# Side-chain requirements of a minibinder against a YjbQ family protein

A site made mostly of loops poses a mixed chemical problem: its polar groups need new partners when water is displaced, while its nonpolar groups need close-fitting cover. The site considered here, on a bacterial YjbQ family protein, places asparagines, threonines and charged residues alongside a proline and a tryptophan. All structures and binding outcomes below are computed predictions, and none has been measured.

Target sequence: MTRQVEFRLRAYPQGFHLVTDEILNKLPELPEFGLLHLFIKHTSAALTINENADPTVRTDFTAFFNRNYPMEPYFKHDLEGNDDMPAHIKSSVIGTSIIIPITNKRLNLGTWQGIYLCEFRHHGGERKIVATILE

Starting minibinder, 70 residues: SNLTPEQRKAWEEAYATVQKQIVDYQKKKALLARGGSEEELAPYALLDNHNDEDYRIAKKKLAAFGRVLQ

Co-folded model of the target and the binder:
């Protein structure tokens, strides 16, 4: 059985943000066992799973991706601001979908795992997510 | 050194997150020791991978986060 919902995450500033609870609040009731697939419908943002507690992990992710994926003089895609081509690259480097096991009607994440919205644009706005539940 | 209000809130949320992990581990351990029912244990079902290592890590994180908030 497959269920699917689409929703928007609120707008976040450029950076890495913990969005586990916001996503959970948008999902229908989870099955006893299954898979949650999350897909972000954008070319300039991404989804990943990393530490949910220490905020410096997200701070360091933001700094690292800003330092290592700058706008470059050889980029031909430059009509949409200096953060757009770097955001396209970072979106493909991290990826636009994740799969999370569902057990006992809950996301079966490790103790320290949370869901990150990776927002690579300044002023990227609300981001669209497709959530598919497979049981 | 000094935390902005936004930084303080983020660290307080981090502290609360870790504190909850510690409390939930202790609650599950106590329920198992007294033979808690399946219904009593259900909220803690996904803590099956919550071993002594995760508990030790949680205590270290709580202490570190507490020092940031001082």
């Amino acid at each position: 059985m497959t269920r699917q919902v689409e929703f928007r995450l609120r707008a976040y500033p450029q950076g890495f943000h913990l969005v586990t609870d916001e996503i959970l609040n948008k999902l229908p009731e989870l099955p006893e066992f299954g898979l949650l697939h999350l897909f972000i419908k954008h070319t300039s943002a991404a989804l990943t799973i990393n530490e949910n507690a220490d905020p410096t992990v997200r701070t360091d992710f933001t700094a690292f991706f800003n330092r290592n994926y700058p706008m470059e003089p050889y980029f031909k895609h430059d009509l949409e601001g200096n953060d757009d081509m770097p955001a396209h690259i970072k979106s493909s480097v991290i990826g636009t979908s994740i799969i999370i096991p569902i057990t006992n009607k809950r996301l079966n994440l490790g103790t320290w795992q949370g869901i990150y919205l990776c927002e690579f644009r300044h002023h990227g706005g609300e981001r669209k997510i497709v959530a598919t539940i497979l049981e | 050194s000094n935390l902005t209000p936004e930084q303080r809130k983020a660290w307080e949320e981090a502290y609360a997150t870790v504190q909850k992990q510690i409390v939930d581990y202790q609650k599950k351990k106590a329920l198992l020791a007294r033979g808690g029912s399946e219904e009593e244990l259900a909220p803690y079902a996904l803590l099956d991978n919550h071993n002594d290592e995760d508990y030790r890590i949680a205590k270290k994180k709580l202490a570190a986060f507490g020092r940031v908030l001082q």

The site spans target residues E51 to T56 and T103 to W112, which the binder faces with helix 1, helix 3 and the loop preceding helix 3. Each variant is made from and compared with the reference, meaning the best design so far. Substitutions always refer to the binder.

## 1. Q21S/D54V

Binder Q21, in helix 1, lies against target T111 and W112, and binder D54, in helix 3, hydrogen-bonds to the same pair. The predicted effect of Q21S/D54V on binding is negative, so the starting design remains the reference. The variant cannot be placed reliably on the target. Valine cannot make the aspartate's side-chain hydrogen bonds and serine has less reach than glutamine, so either change could be responsible.

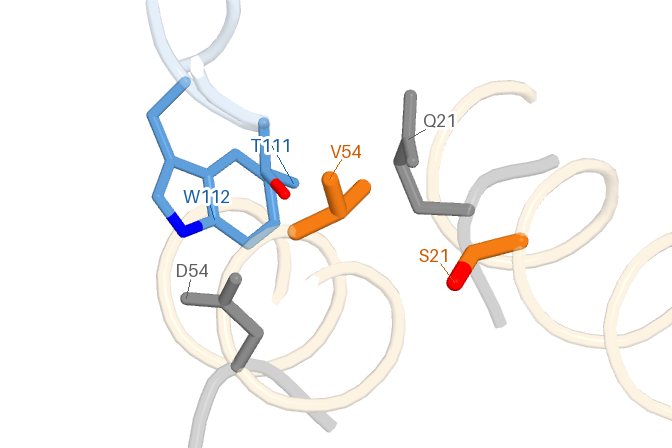
Q21S/D54V laid onto the earlier pose near target T111 and W112, with old side chains gray, new ones orange and target residues blue. In every panel, a dashed line is a polar contact in that particular model; a bond that most other predictions lack is treated as absent in the text.

## 2. T17F

Binder T17, in helix 1, only grazes target N52. Predicted binding after T17F is better than that of the reference, and the substitution is carried forward. The phenylalanine rests against target N52, A53 and W112. Its ring probably fills space that threonine leaves open between the two stretches of the site.

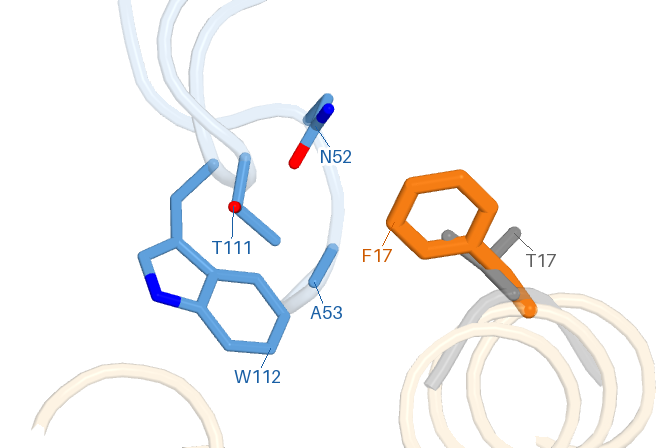
T17F with target N52, A53, T111 and W112.

## 3. D48M

Binder D48 sits in the loop and has no persistent partner on the target. In terms of modelled binding, D48M is neither a gain nor a loss, and it is not retained. The methionine brushes target T111, while binder Q21 loses its contact with that residue. In this setting, neither the charge nor a longer nonpolar chain appears to contribute much.

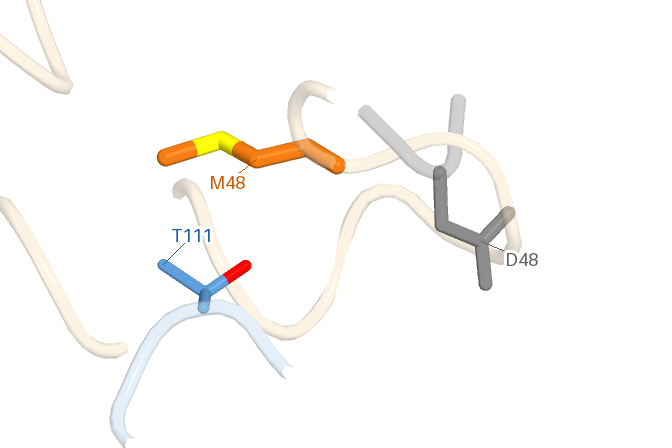
D48M beside target T111.

## 4. Q21L/L46Y/D48M

Here D48M is joined by substitutions at binder Q21, which contacts target T111 and W112 in the starting design, and at loop residue L46, which lies against target T103, R106 and N108. Predicted affinity following Q21L/L46Y/D48M turns out much higher, and this variant becomes the reference.

Binder L21 keeps the contact with target W112, Y46 only skims target R106, and M48 settles on target N108. The unchanged binder N49 now hydrogen-bonds to target N108 and the L109 backbone, and through its own backbone to target T111. Binder F17 loses contact with target W112, and a backbone hydrogen bond from binder A42 to target R106 disappears. The gain plausibly reflects a reseated loop with better polar pairing, although no single substitution can be credited.

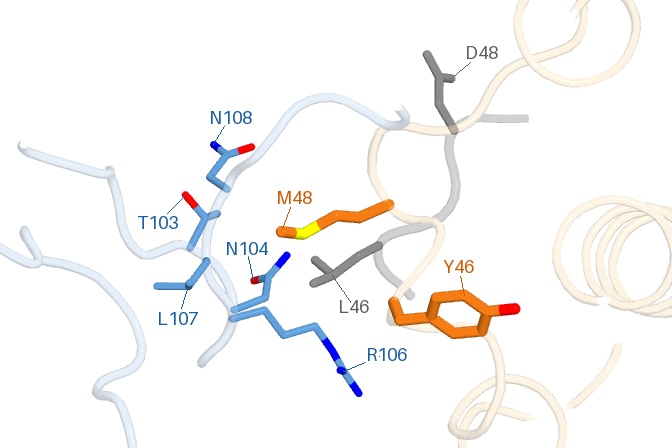
L46Y and D48M near target T103, N104, R106 and N108, with the old binder laid onto the new pose.

## 5. M48S

M48S shortens the binder side chain that now covers target N108. The model suggests that this hinders recognition of the target, and methionine stays. Serine makes no lasting contact, presumably because it cannot span the distance from the loop to the target surface.

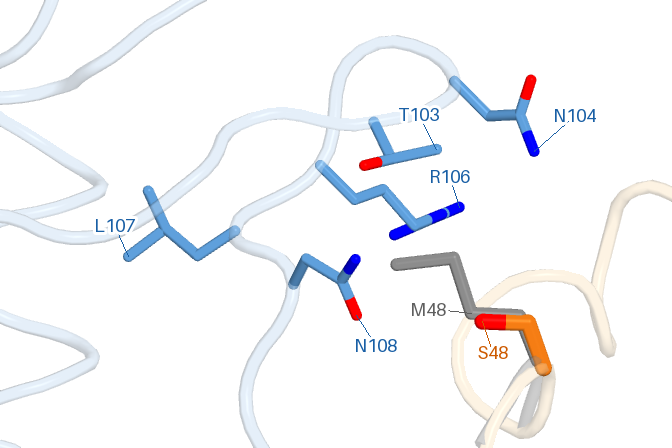
M48S with target T103, N104, R106 and N108.

## 6. W11S/M48L/I57K

Binder W11, in helix 1, covers target P55 and T56, while M48 meets target N108 and I57, in helix 3, meets target W112. W11S/M48L/I57K is a large predicted loss for binding and is set aside. L48 and K57 preserve their predecessors' contacts, but S11 scarcely reaches target P55. Binder A10 comes against that proline, and binder N49 loses its backbone bond to target T111. Removing the broad indole is a likely cost, though a charge beside target W112 may also contribute.

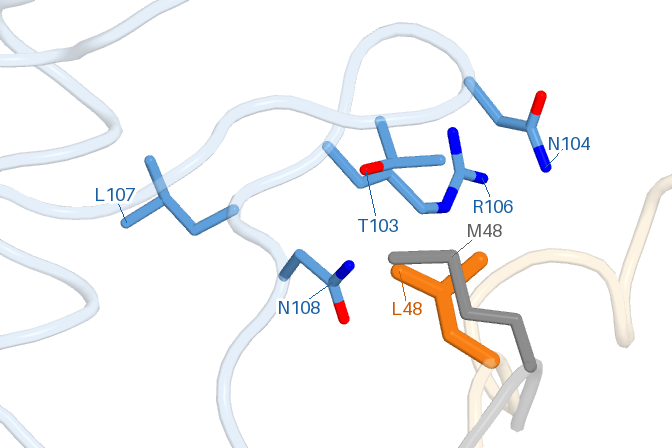
M48L with target T103, N104, R106 and N108.

## 7. N49Y/A58G

Binder N49 hydrogen-bonds to target N108, L109 and T111, and A58, in helix 3, touches target W112. The computed effect of N49Y/A58G on binding is negative, leaving the reference unchanged. Y49 lies against target T103 and N108 without those bonds, and G58 hardly meets target W112. Binder M48 shifts from target N108 to N104, while binder W11 and V18 gain contacts with target D54 and W112, respectively. The added packing apparently cannot offset the lost hydrogen bonds, the helix-weakening glycine, or both.

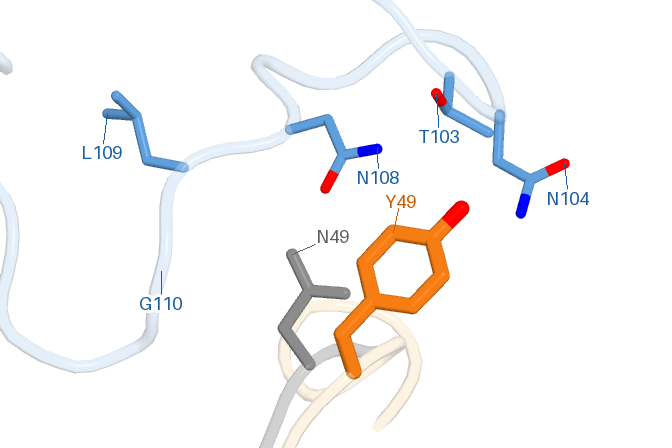
N49Y with target T103, N104, N108 and L109.

## 8. M48Q

M48Q puts a polar side chain of similar length in place of the methionine on target N108. Predicted binding after this substitution is on par with that of the reference, which keeps M48. The glutamine hydrogen-bonds to target N104, and binder W11 gains contact with target D54. Taken with the serine result, this suggests that reach matters more than hydrophobicity at position 48.

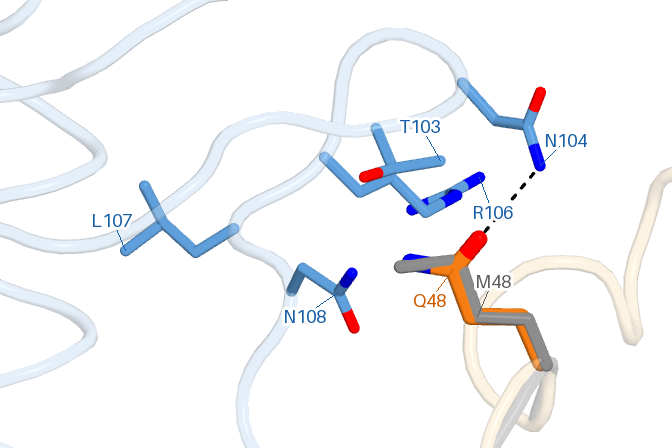
M48Q with target N104, R106 and N108.

## 9. F17I

The ring of binder F17 lies against target N52 and A53. In terms of predicted binding, F17I is a large step backward, so phenylalanine is kept. Isoleucine only grazes target N52, and target T111 loses both its bond to the binder N49 backbone and its contact with binder H50. Hydrophobicity alone seems insufficient: isoleucine, like the original threonine, is β-branched and lacks the ring's reach.

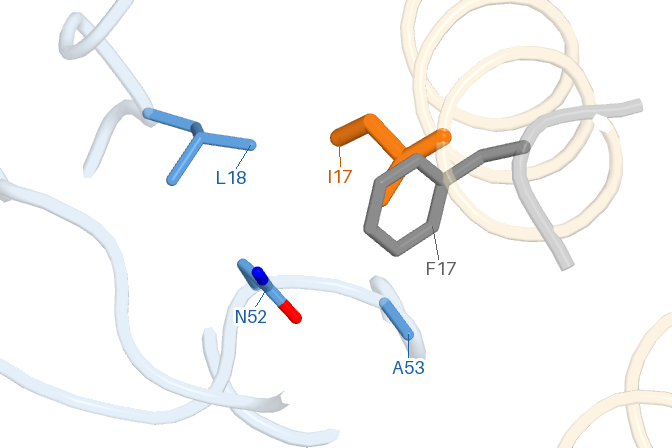
F17I with target L18, N52 and A53.

## 10. A45E/M48H/D54Y

In the binder loop, A45 lightly touches target R106 and M48 covers target N108, while binder D54 hydrogen-bonds to target T111 and W112. Computed affinity following A45E/M48H/D54Y turns out much lower, and the reference stands. No dependable pose emerges, so contacts cannot explain the result. Exchanging a compact hydrogen-bond acceptor for a bulky ring at position 54 is one plausible cause.

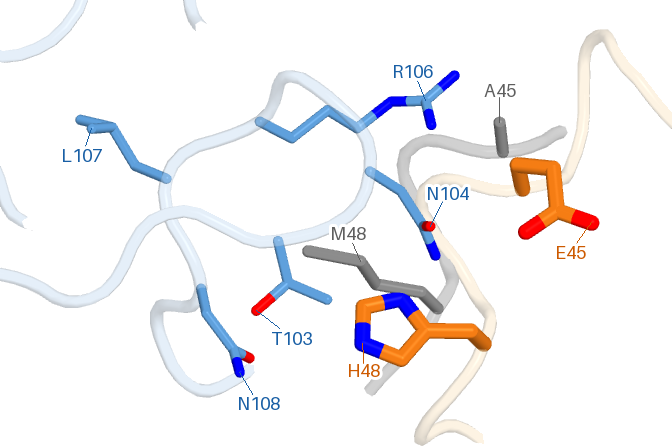
A45E and M48H with target N104, R106 and N108.

## 11. N49T/K61M/F65H

Binder N49 bonds to target N108, L109 and T111. In helix 3, K61 forms a salt bridge with target E51 and leans on target W112, and F65 covers target A53 and D54. The model suggests that N49T/K61M/F65H strongly hinders recognition, and the variant is dropped.

T49 holds no stable contact. M61 gives up the salt bridge and lies against target A53 and W112, while H65 hydrogen-bonds to the target A53 backbone and still touches target D54. Binder D54 gains packing against target W112. Losing the asparagine's bonds is a likely penalty, but the three effects are not separated.

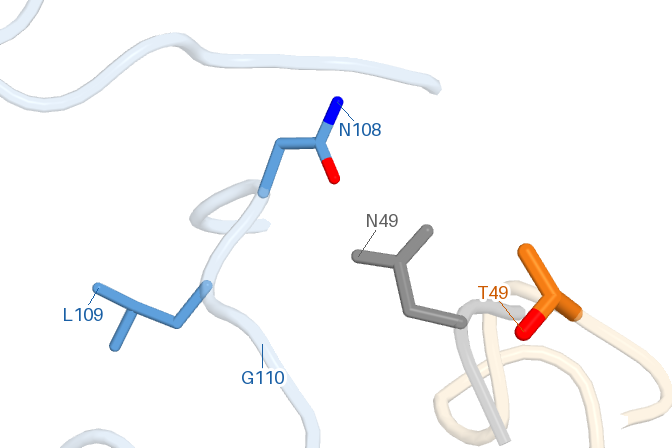
N49T with target N108, L109 and G110.

## 12. V18M/D54Y

Binder V18, in helix 1, makes marginal contact with target A53, whereas binder D54 is hydrogen-bonded to target T111 and W112. V18M/D54Y is a large loss for modelled binding and is not adopted. The binder's placement is again uncertain. This has happened with each variant lacking the carboxylate at position 54, which implicates that group, although other substitutions were always present.

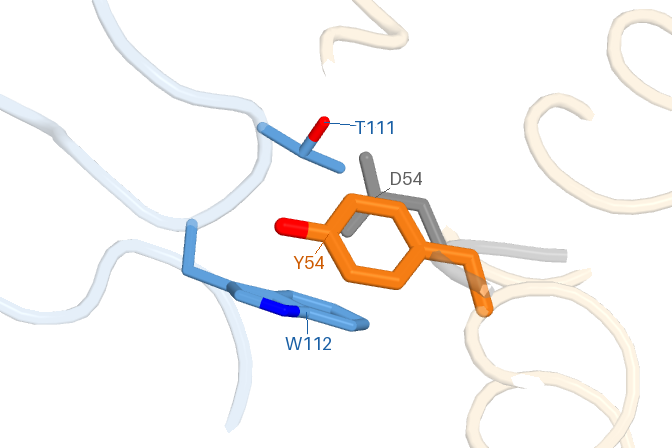
D54Y with target T111 and W112.

## 13. F65D

Binder F65 lies over target A53 and D54. The predicted effect of F65D on binding is strongly negative, and the ring is retained. The aspartate finds no lasting partner, and binder N49 loses its backbone bond to target T111, although binder A10 and W11 gain contacts with target P55 and D54, respectively. The substitution probably both uncovers nonpolar surface and brings a repelling charge near target D54.

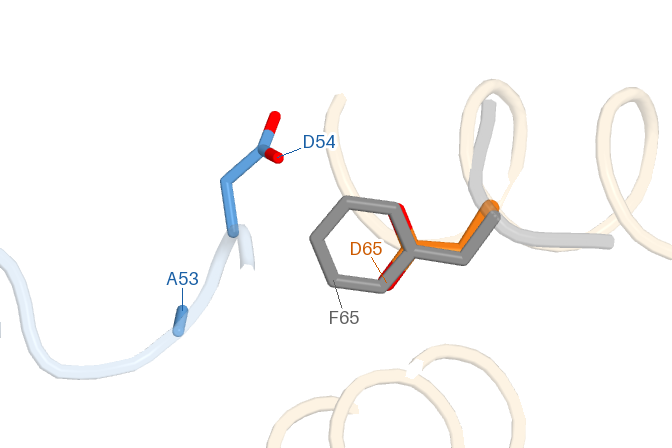
F65D with target A53 and D54.

## 14. H50T/K61M

Binder loop residue H50 touches and hydrogen-bonds to target T111, and K61 pairs with target E51 while lying along target W112. Predicted binding after H50T/K61M is better than that of the reference, and both substitutions are carried forward.

T50 preserves the histidine's interactions, and M61 contacts target A53 and W112. Binder A45 now rests on target R106, and binder D54 on target W112. Nonpolar cover may be worth more here than the salt bridge, or the smaller threonine may let the loop sit closer. Either way, K61M now seems less likely to have caused the loss in variant 11.

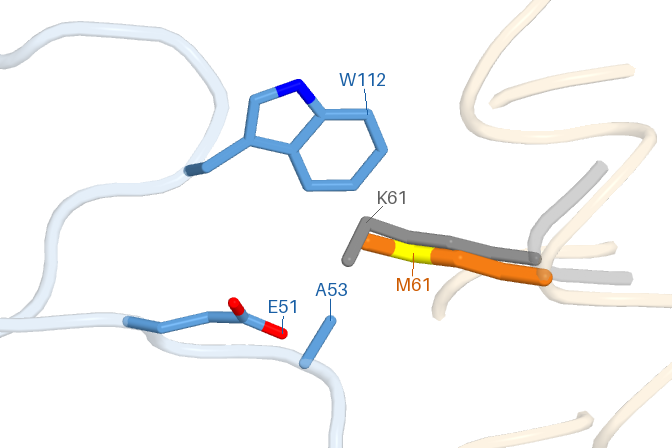
K61M with target E51, A53 and W112.

## 15. A10Y/M48T/I57F

Binder A10, in helix 1, skims target P55, M48 now spans target R106 and N108, and I57 touches target W112. In terms of computed binding, A10Y/M48T/I57F is a major step backward, and the reference is unchanged. Neither ring gains a partner: Y10 still only skims target P55, and F57 remains on target W112. T48 loses the methionine's contacts, consistent with a need for length there, though the added bulk elsewhere may share the blame.

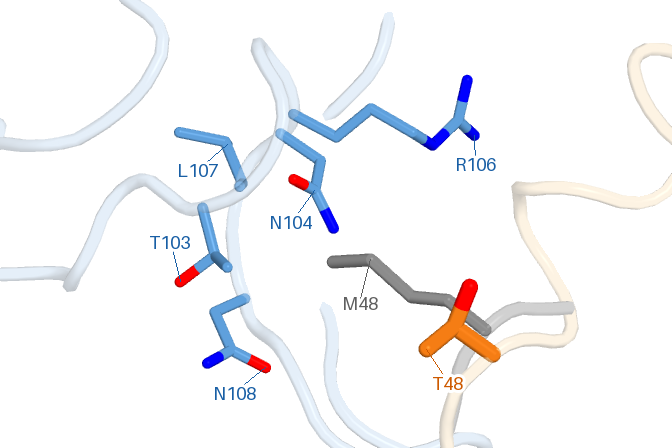
M48T with target N104, R106 and N108.

## 16. F17Y/D54E

Binder F17 contacts target N52 and A53, and binder D54 both touches and hydrogen-bonds to target T111 and W112. Predicted affinity following F17Y/D54E turns out lower, so neither substitution is kept. Y17 retains the ring contacts and adds hydrogen bonds to target N52 and the T111 backbone. E54 merely rests on target T111, and binder M61 loses target A53. The longer glutamate probably misplaces the carboxylate, although a cost from burying the tyrosine hydroxyl cannot be excluded.

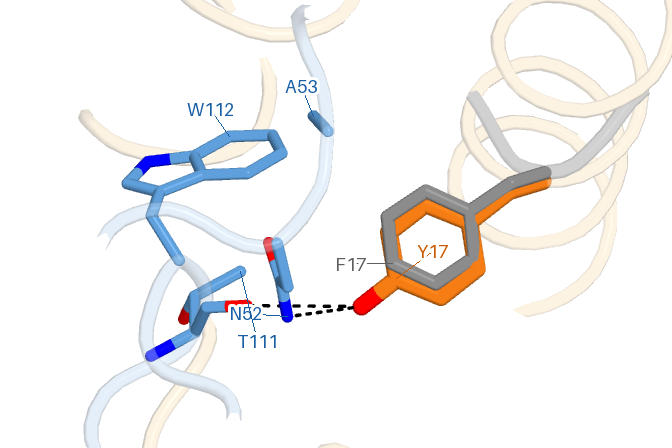
F17Y with target N52, A53, T111 and W112.

## 17. A10E/T50M/Y55L

Binder A10 grazes target P55, T50 touches and hydrogen-bonds to target T111, and Y55, in helix 3, has no consistent target contact. The model suggests that A10E/T50M/Y55L does not appreciably affect recognition, and the reference stays. E10 lies against target P55, M50 touches target T111 and bonds to it through the binder backbone, and L55 remains unengaged. These positions appear tolerant, unless opposing effects cancel.

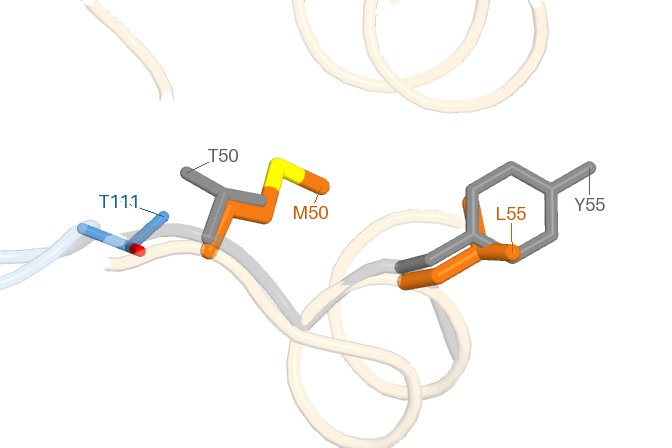
T50M and Y55L with target T111.

## 18. T50M

T50M alone removes the hydroxyl from the binder threonine that contacts target T111. The substitution is predicted to be binding-neutral, and T50 remains. Methionine again lies against target T111 and makes a backbone hydrogen bond to it. Since a backbone bond needs no polar side chain, this may explain why such different residues serve about equally well.

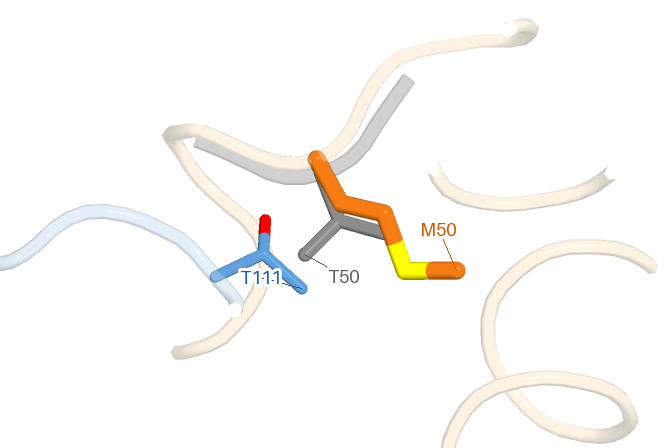
T50M beside target T111.

## 19. N49Y/T50Q

Binder N49 bonds to target N108, L109 and T111, and its neighbour T50 also engages target T111. The predicted effect of N49Y/T50Q on binding is strongly negative, and the variant is discarded. Y49 only brushes target L109 and T111, and Q50 hardly reaches target T111. Binder A45 and D54 lose their packing on target R106 and W112, respectively. Because position 50 tolerates other changes, loss of the asparagine is the likelier cause.

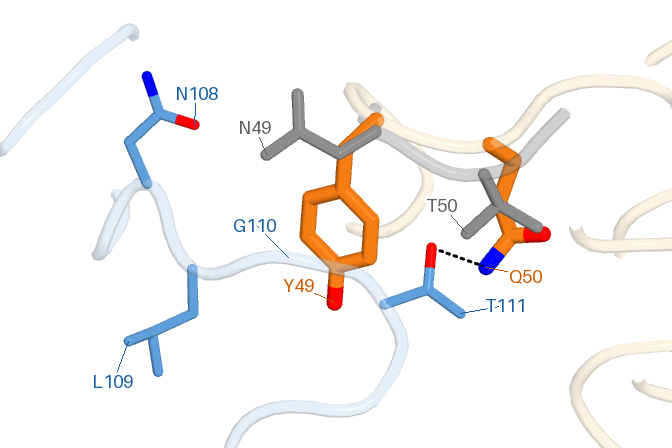
N49Y/T50Q with target N108, L109, G110 and T111.

## The best design and what the target favors

The best design overall is variant 14, which carries T17F/Q21L/L46Y/D48M/H50T/K61M. It is predicted to bind far better than the starting design, and its interface is modelled with confidence.

Final sequence: SNLTPEQRKAWEEAYAFVQKLIVDYQKKKALLARGGSEEELAPYAYLMNTNDEDYRIAKKMLAAFGRVLQ

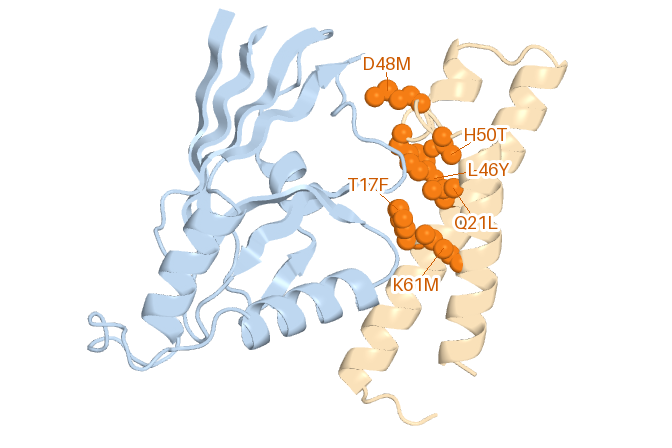
The final complex, with the target pale blue, the binder pale orange and side chains that differ from the start as orange spheres.

The predictions favor compact polar side chains facing the target loop from N108 to W112. Binder N49 bonds to target N108, L109 and T111, and binder D54 to target T111 and W112. Every variant replacing either fares worse, even with glutamate at position 54, although neither is changed alone.

Around these bonds, the predictions favor nonpolar cover. Binder L21, I57, A58 and M61 surround target W112, and a salt bridge to target E51 appears dispensable. Aromatic rings suit the other stretch of the site, with binder F17 on target N52 and A53, F65 on target D54, and W11, alongside A14, on the target helix at P55. Single substitutions support both phenylalanines, whereas the evidence for W11 is indirect. Binder position 48 appears to need a long, flexible side chain such as methionine or glutamine, and position 50 accepts threonine or methionine.

The predictions argue against β-branched residues at binder position 17, short residues at 48, a negative charge at 65, and trading the hydrogen bonds at 49 or 54 for bulk.